# Side chains at the interface of a nanobody and a DUF1858 protein

The target is a DUF1858 domain-containing protein from Bacillota.

Target sequence: MMKIIQLNNSLYDICQKHPEVISIMSELGFTHINKPGLLQTAGKVMTIEKGCKMRGIPFDMVAKTFEQHGFTLMED

Starting nanobody, numbered sequentially along the chain: QVQLVESGGGVVQAGGSLRLSCAASGSTYPVYHMAWYRQAPGNVRRLVAAISVSGDETNYEDSVRGRFTISRDNAENTVSLQMNSLKPEDTAIYYCNVLGLVFGSYPSRSSWGQGTQVTVSS

The two are predicted to dock like this:
């Protein structure tokens, strides 16, 4: 089954549907994603692209990593 | 740029079937994932079904799972949607388009086609 991530969804919603995203984000340098309660609060208003911008992580690198893990990224 | 032409829509009674077709033209047929979307009156366009570039993997909206089947024929540059057990809530304009990243950057999605109207009467 194709695994699709809708990029305008919150990080919280993405991780609820695809829990493995938590470890992928952590490996990419989003280490705070594992802090208890943070995903359920800040993660509801965060997106992958916004997180990349805030942390200075190139979105192209993050996108390629998700595709290598079998995800298809979808705009809107 | 890929140009997409949807066809096969029509008016059908509830419980009926339709087969939609999407022909790609213009540029060389892209080796990308493809999807069908639909837009009901007053609603945003939403994903209905998706198929991987190879055709080996699919994804379906929950409301159509088990009733709709997406397929592709890469030799003919076509994508199809077999719609069975149609319900009035399936009434919408149906569109096809590429899905995912294009050329290794954020996707620049192809222009939308005109779509094909599907109307399911009760």
């Amino acid at each position: 089954m194709m695994k699709i991530i809708q990029l305008n969804n919150s990080l919280y919603d993405i991780c609820q549907k695809h829990p493995e995203v938590i470890s992928i984000m952590s490996e990419l340098g989003f280490t705070h994603i594992n802090k208890p309660g943070l995903l359920q609060t800040a993660g509801k208003v965060m997106t992958i692209e916004k997180g990349c911008k805030m942390r200075g992580i190139p979105f192209d690198m993050v996108a390629k990593t998700f595709e290598q893990h079998g995800f298809t990224l979808m705009e809107d | 740029q890929v140009q997409l032409v949807e066809s096969g829509g029509g008016v059908v009674q509830a419980g009926g079937s339709l087969r939609l077709s999407c022909a790609a033209s213009g540029s060389t047929y892209p080796v990308y994932h493809m999807a069908w979307y639909r837009q009901a009156p007053g609603n945003v366009r939403r994903l209905v079904a998706a198929i991987s570039v190879s055709g080996d993997e699919t994804n379906y909206e929950d409301s159509v799972r088990g009733r709709f089947t997406i397929s592709r024929d890469n030799a003919e540059n076509t994508v199809s949607l077999q719609m069975n057990s149609l319900k009035p809530e399936d009434t919408a304009i149906y569109y096809c388009n590429v899905l995912g990243l294009v050329f290794g950057s954020y996707p620049s999605r192809s222009s939308w086609g005109q779509g094909t109207q599907v109307t399911v009467s009760s």

Nothing here is measured in a lab: every structure and every outcome is a computer prediction.

## CDR3 and the target strand around Met74

The Phe103Ala variant of the binder is predicted to keep about the same affinity. Neither phenylalanine nor alanine at this CDR3 position makes a lasting contact with the target, so in this pose there seems to be little to lose by removing the ring. The starting design remains the best design so far.

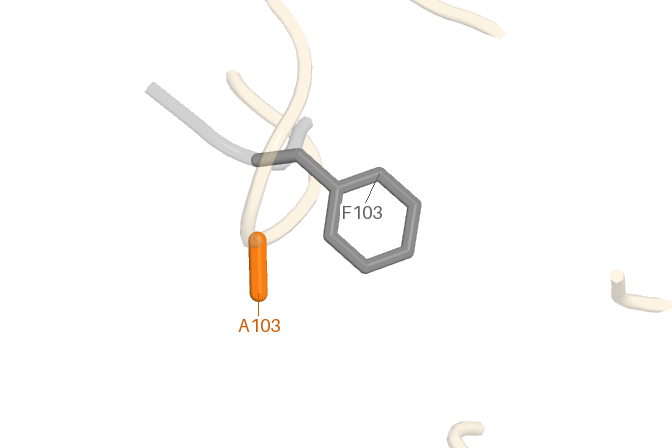
Phe103Ala, with the old side chain gray and the new one orange; target residues, blue in close-ups, are too distant to appear. Each close-up shows one of several predicted models, with close polar atoms joined by dashes; the description keeps to bonds found in a majority of the models.

Benchmarked against the best design so far, Ser52Val + Leu99Phe + Tyr106Arg ranks lower for predicted binding. Binder Ser52 originally touches target Met2, and binder Leu99 sits against target Ile4, Thr72 and Met74. Binder Tyr106 lies against target Leu7, Phe59 and Glu75 and hydrogen-bonds to target Glu49. The candidate cannot be placed reliably on the target, so its contacts are unknown, and any of the three replacements could be responsible.

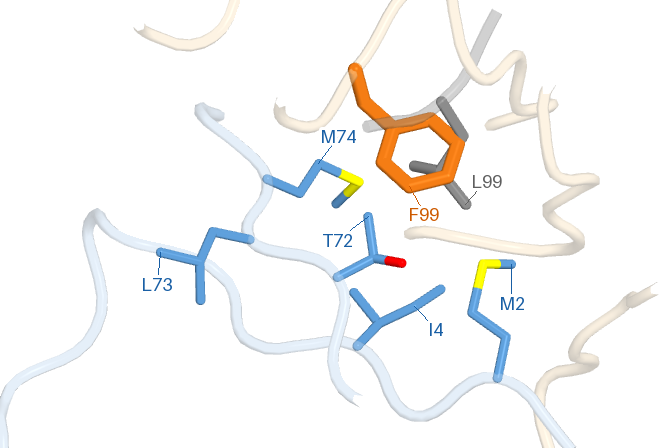
Leu99Phe, with target Met2, Ile4, Thr72, Leu73 and Met74.

Between the best design so far and the Gly100Lys variant, neither is predicted to be the better binder. Gly100 in CDR3 only grazes target Thr72 and Leu73, whereas the lysine makes a backbone-to-backbone hydrogen bond with target Glu75. The binder shifts, and its Val102 gains contacts with target Leu7 and Leu73, including a backbone hydrogen bond to the latter. Meanwhile, binder His33 and Leu99 lose target Thr72, and binder Ser52 loses its packing against target Met2. Gains and losses may cancel, and the candidate is set aside.

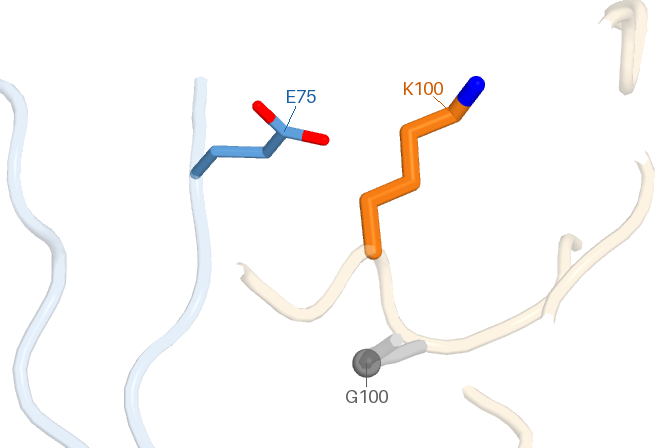
Gly100Lys and target Glu75, with the old binder overlaid on the new pose.

As a result of Asn59Ser + Leu99Asn + Leu101Asn, predicted affinity decreases sharply. Asn59 in CDR2 normally hydrogen-bonds to the backbone of target Met2 and touches target Ile4, while binder Leu101 brushes target Ala63, Glu67 and Leu73. No dependable pose emerges. Serine may be too short to keep the bond, and a polar amide at binder position 99 probably suits target Ile4 and Met74 less well than leucine does.

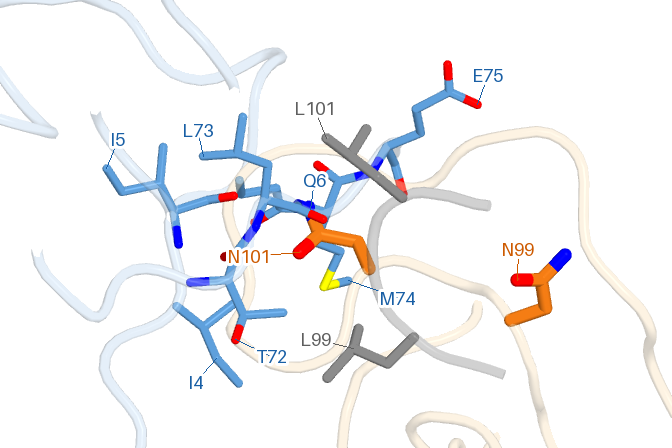
Leu99Asn + Leu101Asn overlaid on the earlier pose, with target residues including Ile4, Thr72, Leu73 and Met74.

The Asn59Phe + Leu99Phe + Gly100Ala variant is predicted to lose affinity. Its placement is uncertain, but phenylalanine cannot make the side-chain hydrogen bond of binder Asn59, and alanine restricts a backbone that glycine leaves flexible. Leu99Phe now appears in two weaker candidates, which suggests, without isolating it, that the ring fits poorly.

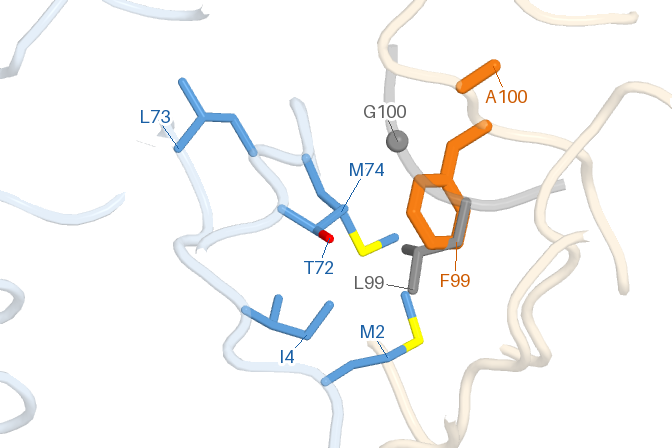
Leu99Phe + Gly100Ala, with target Met2, Ile4, Thr72, Leu73 and Met74.

Against the best design so far, His33Phe + Leu99Glu + Gly100Ile ranks far lower for computed binding. His33 in CDR1 starts out against target Met2 and Thr72, and the new contacts cannot be assigned. Burying a glutamate beside the oily target Ile4 and Met74 would be costly, though the loss of histidine's polar atoms or the added bulk at binder position 100 may also matter.

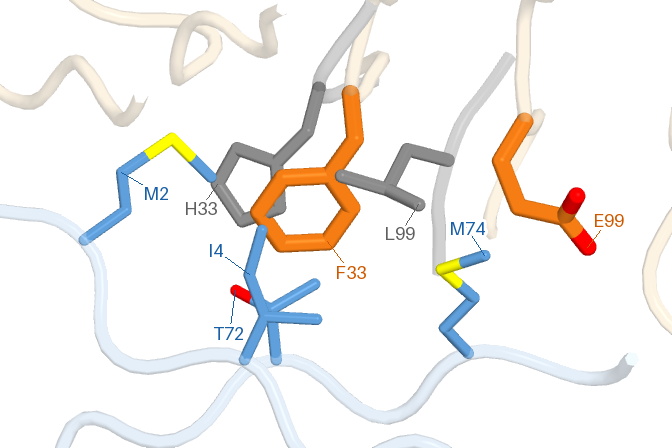
His33Phe + Leu99Glu overlaid on the earlier pose, with target Met2, Ile4, Thr72 and Met74.

## CDR1, CDR2 and the target's N-terminus

Of the best design so far and His33Tyr + Ile51Phe + Pro107Asn, the former is predicted to bind far better. Binder Ile51 only skims target Met2, and binder Pro107 rests on target Glu75. With no trustworthy pose for the candidate, the cause stays open. Larger rings might crowd the area around target Met2, and removing proline might loosen CDR3.

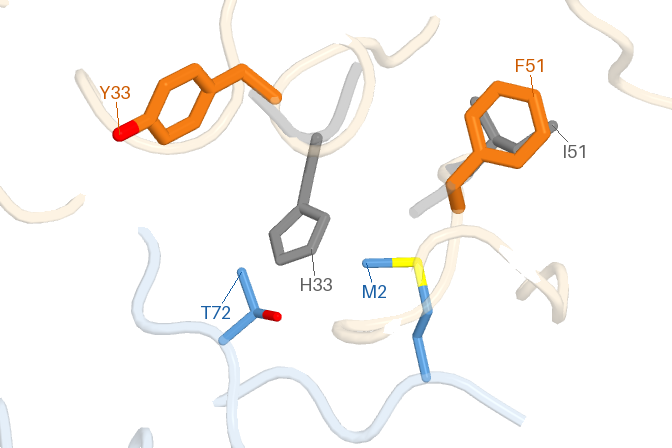
His33Tyr + Ile51Phe overlaid on the earlier pose, with target Met2 and Thr72.

With Glu57His, predicted affinity decreases. Glu57 in CDR2 lies against target Met1, and this single replacement is enough to leave the pose uncertain. A rigid imidazole ring may fit the end of the target chain less easily than a flexible glutamate does.

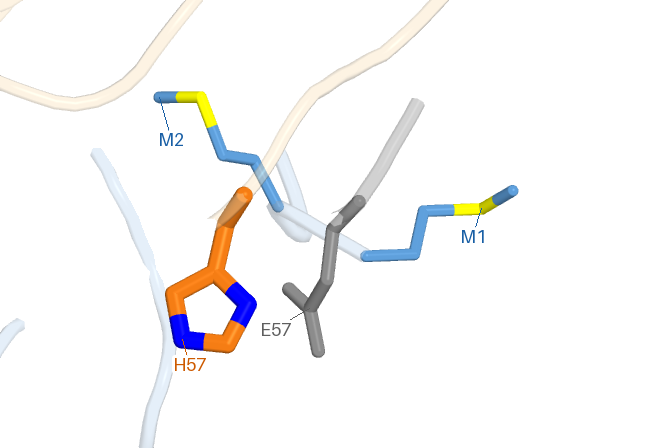
Glu57His, with target Met1 and Met2.

The Ile51Val + Ser52Arg + Ser105Lys variant is expected to roughly keep its affinity. Binder Val51 grazes target Met2 just as isoleucine does. Binder Arg52 trades serine's packing against target Met2 for glancing contacts with target Met2, Gly70 and Thr72, and binder position 105 has no stable contact either way. These positions appear to contribute little directly, and the starting design stays in place.

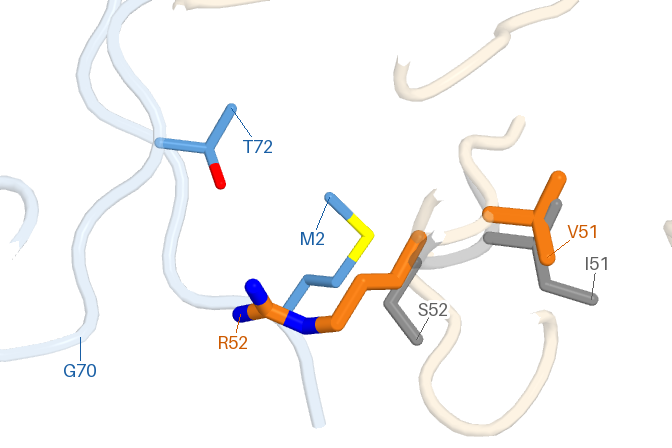
Ile51Val + Ser52Arg, with target Met2, Gly70 and Thr72.

Compared with the best design so far, Ser52Pro + Thr58Pro + Leu101Asp ranks far lower for predicted binding. Binder Thr58 originally shares a backbone hydrogen bond with target Met2. Proline lacks an amide hydrogen and constrains the chain, so two of them in CDR2 could disturb this pairing. Binder Asp101 could also be repelled by target Glu67. Both ideas are conjecture, since the candidate has no reliable pose.

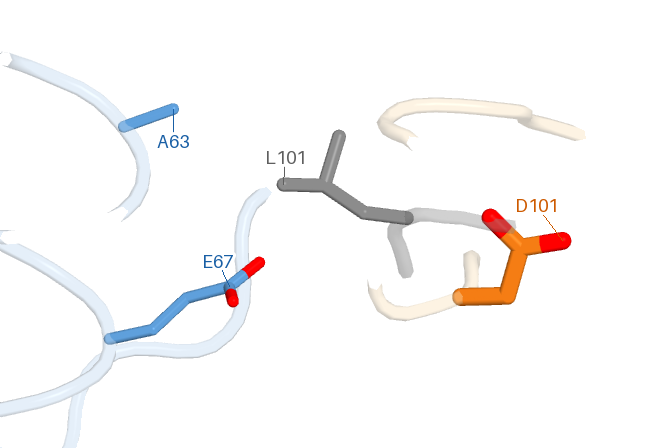
Leu101Asp overlaid on the earlier pose, with target Ala63 and Glu67.

Between Ser52Asn + Ser105Asn + Arg109Trp and the best design so far, the predicted better binder is the latter, by a wide margin. Of the three original residues, only binder Ser52 steadily touches the target, at Met2, and the candidate's own placement is unresolved. The contacts do not explain so large a loss.

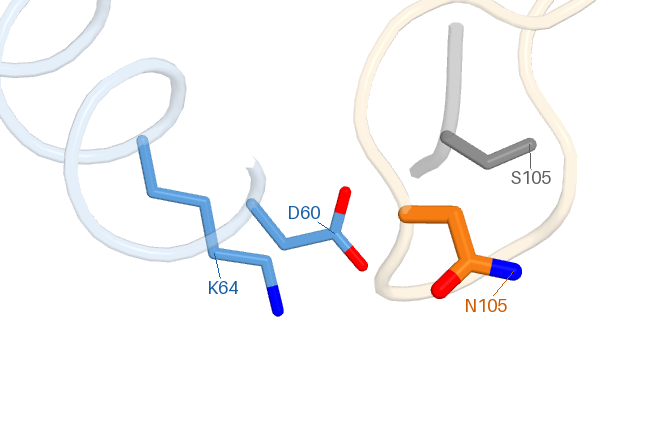
Ser105Asn overlaid on the earlier pose, with target Asp60 and Lys64.

## CDR3 around target Leu73 and Glu75

As a result of Ile51Thr + Tyr106Trp + Arg109Met, modelled affinity falls steeply. Binder Tyr106 is the only one of the three with substantial contacts. Tryptophan is larger and lacks the hydroxyl, so it may disturb both the hydrogen bond to target Glu49 and the fit against target Leu7 and Phe59. No firm pose is available to check this, and the other replacements may contribute.

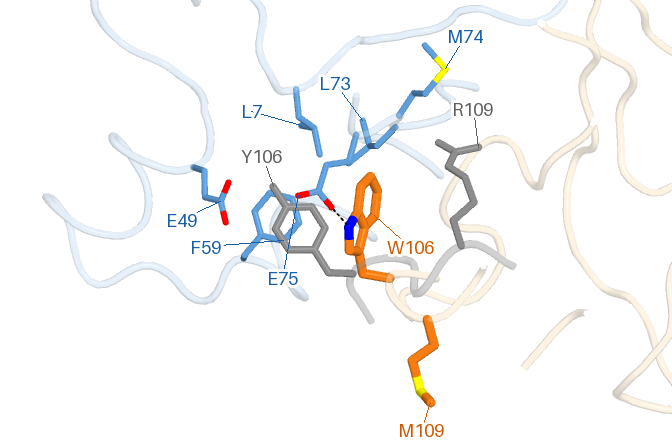
Tyr106Trp + Arg109Met, with target residues including Leu7, Glu49, Phe59 and Glu75.

The Val53Pro + Gly100Lys + Ser105Arg variant is predicted to gain a great deal of affinity. Where glycine has only glancing contacts, binder Lys100 both hydrogen-bonds to target Glu75, backbone to backbone, and rests against it. The pose shifts: framework Tyr37 and Leu47 reach target Met74 and Gln6, respectively, and binder Leu101 settles on target Thr72. In exchange, binder His33, Ser52 and Leu99 lose their respective packing against target Thr72, Met2 and Ile4.

Gly100Lys alone makes little difference, so at least one of its companions matters, although neither steadily touches the target. Proline may shape CDR2, or arginine may favor nearby acidic target residues. All three replacements are carried forward in the new best design so far.

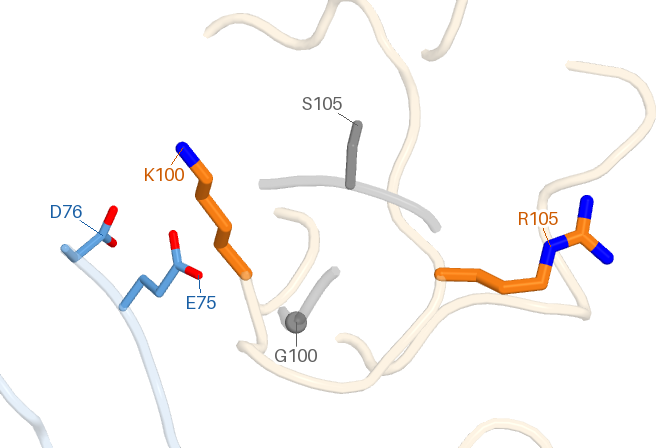
Gly100Lys + Ser105Arg and target Glu75 and Asp76, with the old binder overlaid on the new pose.

Benchmarked against this design, Leu101Thr ranks higher for predicted binding. Leucine touches target Thr72, while threonine touches target Leu73 as well, and neighboring binder Val102 gains target Phe59. Threonine branches close to the backbone and favors an extended chain, which may help CDR3 lie along the target strand. The asparagine and aspartate tried here earlier lack that preference. Thr101 joins the best design so far.

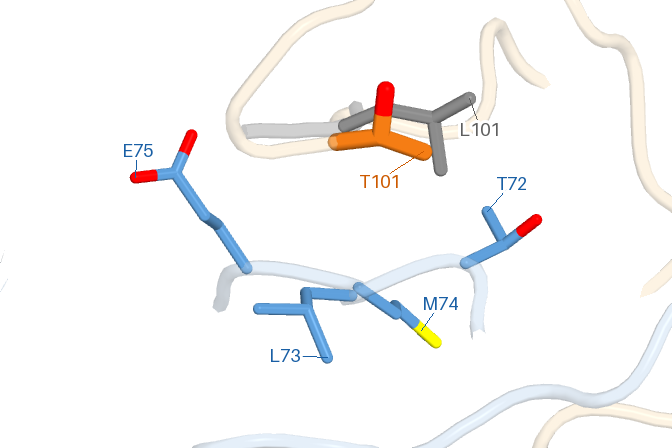
Leu101Thr, with target Thr72, Leu73, Met74 and Glu75.

## CDR2 along target Met2 and Ile4

Of the best design so far and Ile51Val + Ser52Asp + Glu57Ser, neither is computed to be the better binder. Binder positions 51 and 52 merely brush target Met2, before and after. Binder Ser57 gives up glutamate's packing against target Met1 and Met2 but keeps its hydrogen bond to the Met2 backbone. Binder Tyr37 loses target Met74 and binder Thr101 loses target Leu73, with no evident net cost. The replacements are not kept.

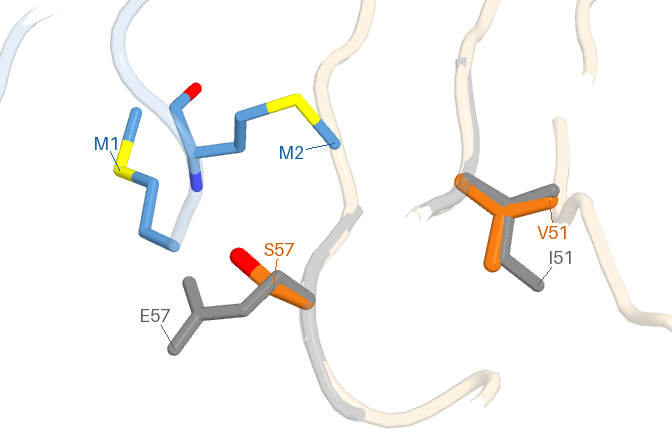
Ile51Val + Glu57Ser, with target Met1 and Met2.

With Glu57Ser alone, predicted affinity holds. Serine still touches target Met2 and bonds to its backbone, though it does not reach target Met1, and binder Tyr37 again loses target Met74. A negative charge therefore seems unnecessary here. The earlier loss with histidine, in the starting design, may instead reflect its shape. Glu57 stays.

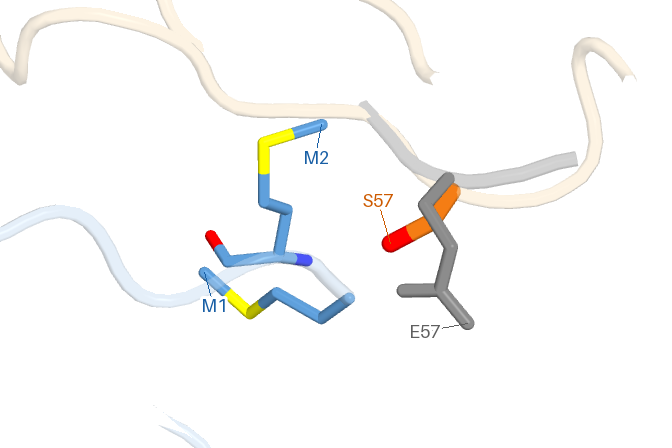
Glu57Ser, with target Met1 and Met2.

The Asn59Tyr variant is predicted to lose much of its affinity. Tyrosine still lies against target Met2 and Ile4, but asparagine's hydrogen bond to the target Met2 backbone disappears, and binder Lys100 no longer rests against target Glu75. A compact amide probably reaches the backbone in a way that a long aromatic side chain cannot. This fits the earlier losses of candidates carrying serine or phenylalanine here, and Asn59 is retained.

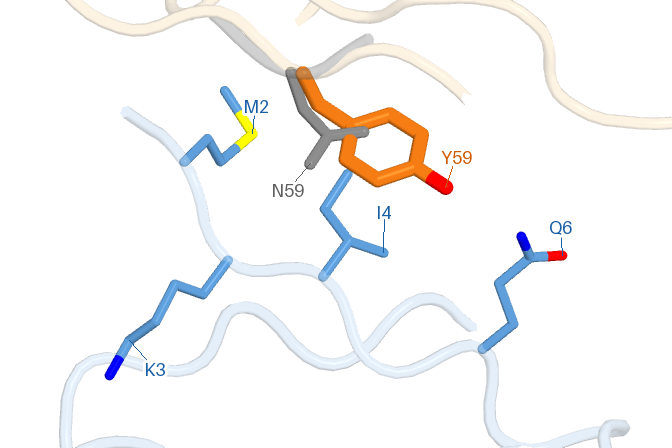
Asn59Tyr, with target Met2, Lys3, Ile4 and Gln6.

## CDR3 and the target helix

Set against the best design so far, Phe103Leu ranks far lower for predicted binding. Binder Phe103 now lies on target Ala63, Lys64 and Glu67, and leucine keeps only the last two. Binder Tyr37 also loses target Met74 and binder Thr101 loses target Leu73, but an earlier candidate tolerates both losses. Poorer coverage of the helix is therefore the likelier cause, and Phe103 stays. Alanine is tolerated here in the starting design, where the ring has no lasting contact, so a position's importance can evidently change with the pose.

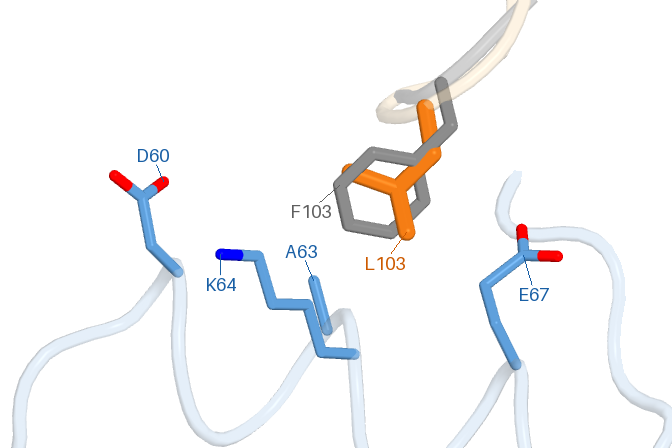
Phe103Leu, with target Asp60, Ala63, Lys64 and Glu67.

## The whole interface

The best design overall carries Val53Pro + Gly100Lys + Leu101Thr + Ser105Arg. It is predicted to bind far better than the starting design, and its interface is modelled with moderate confidence.

Final sequence: QVQLVESGGGVVQAGGSLRLSCAASGSTYPVYHMAWYRQAPGNVRRLVAAISPSGDETNYEDSVRGRFTISRDNAENTVSLQMNSLKPEDTAIYYCNVLKTVFGRYPSRSSWGQGTQVTVSS

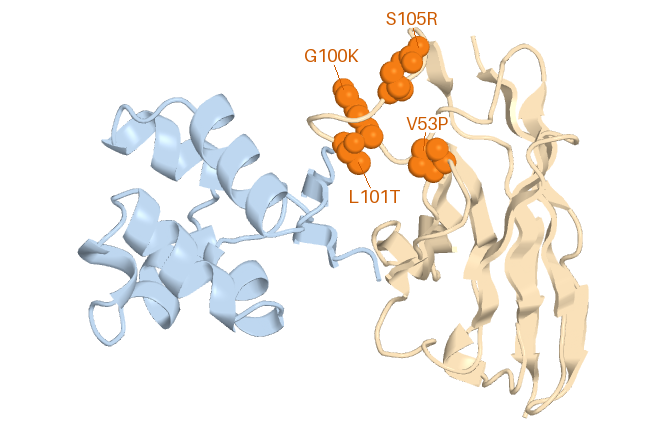
The final complex, with the target pale blue, the binder pale orange and the side chains that differ from the start as orange spheres.

The predictions favor a binder that hydrogen-bonds to the target's backbone in two places. At target Met2, the bonds come from binder Glu57, Thr58 and Asn59. Position 59 does best with asparagine's small amide, while position 57 accepts either glutamate or serine. At target Leu73 and Glu75, the bonds come from the backbones of binder Val102 and Lys100. Threonine is preferred to leucine between them, and the lysine comes with a gain only when accompanied by Pro53 and Arg105.

Around these bonds, the favored design supplies hydrophobic and aromatic side chains. Binder Tyr37, Leu47 and Leu99 gather around target Met74, binder Val102 reaches target Phe59, and the ring of binder Phe103 covers the helix at target Ala63.

The predictions argue most directly against tyrosine at binder position 59, histidine at 57 and, once the ring meets the helix, leucine at 103. Polar, charged or aromatic residues at 99 and proline at 58 also look worth avoiding, though that evidence comes only from candidates with several replacements.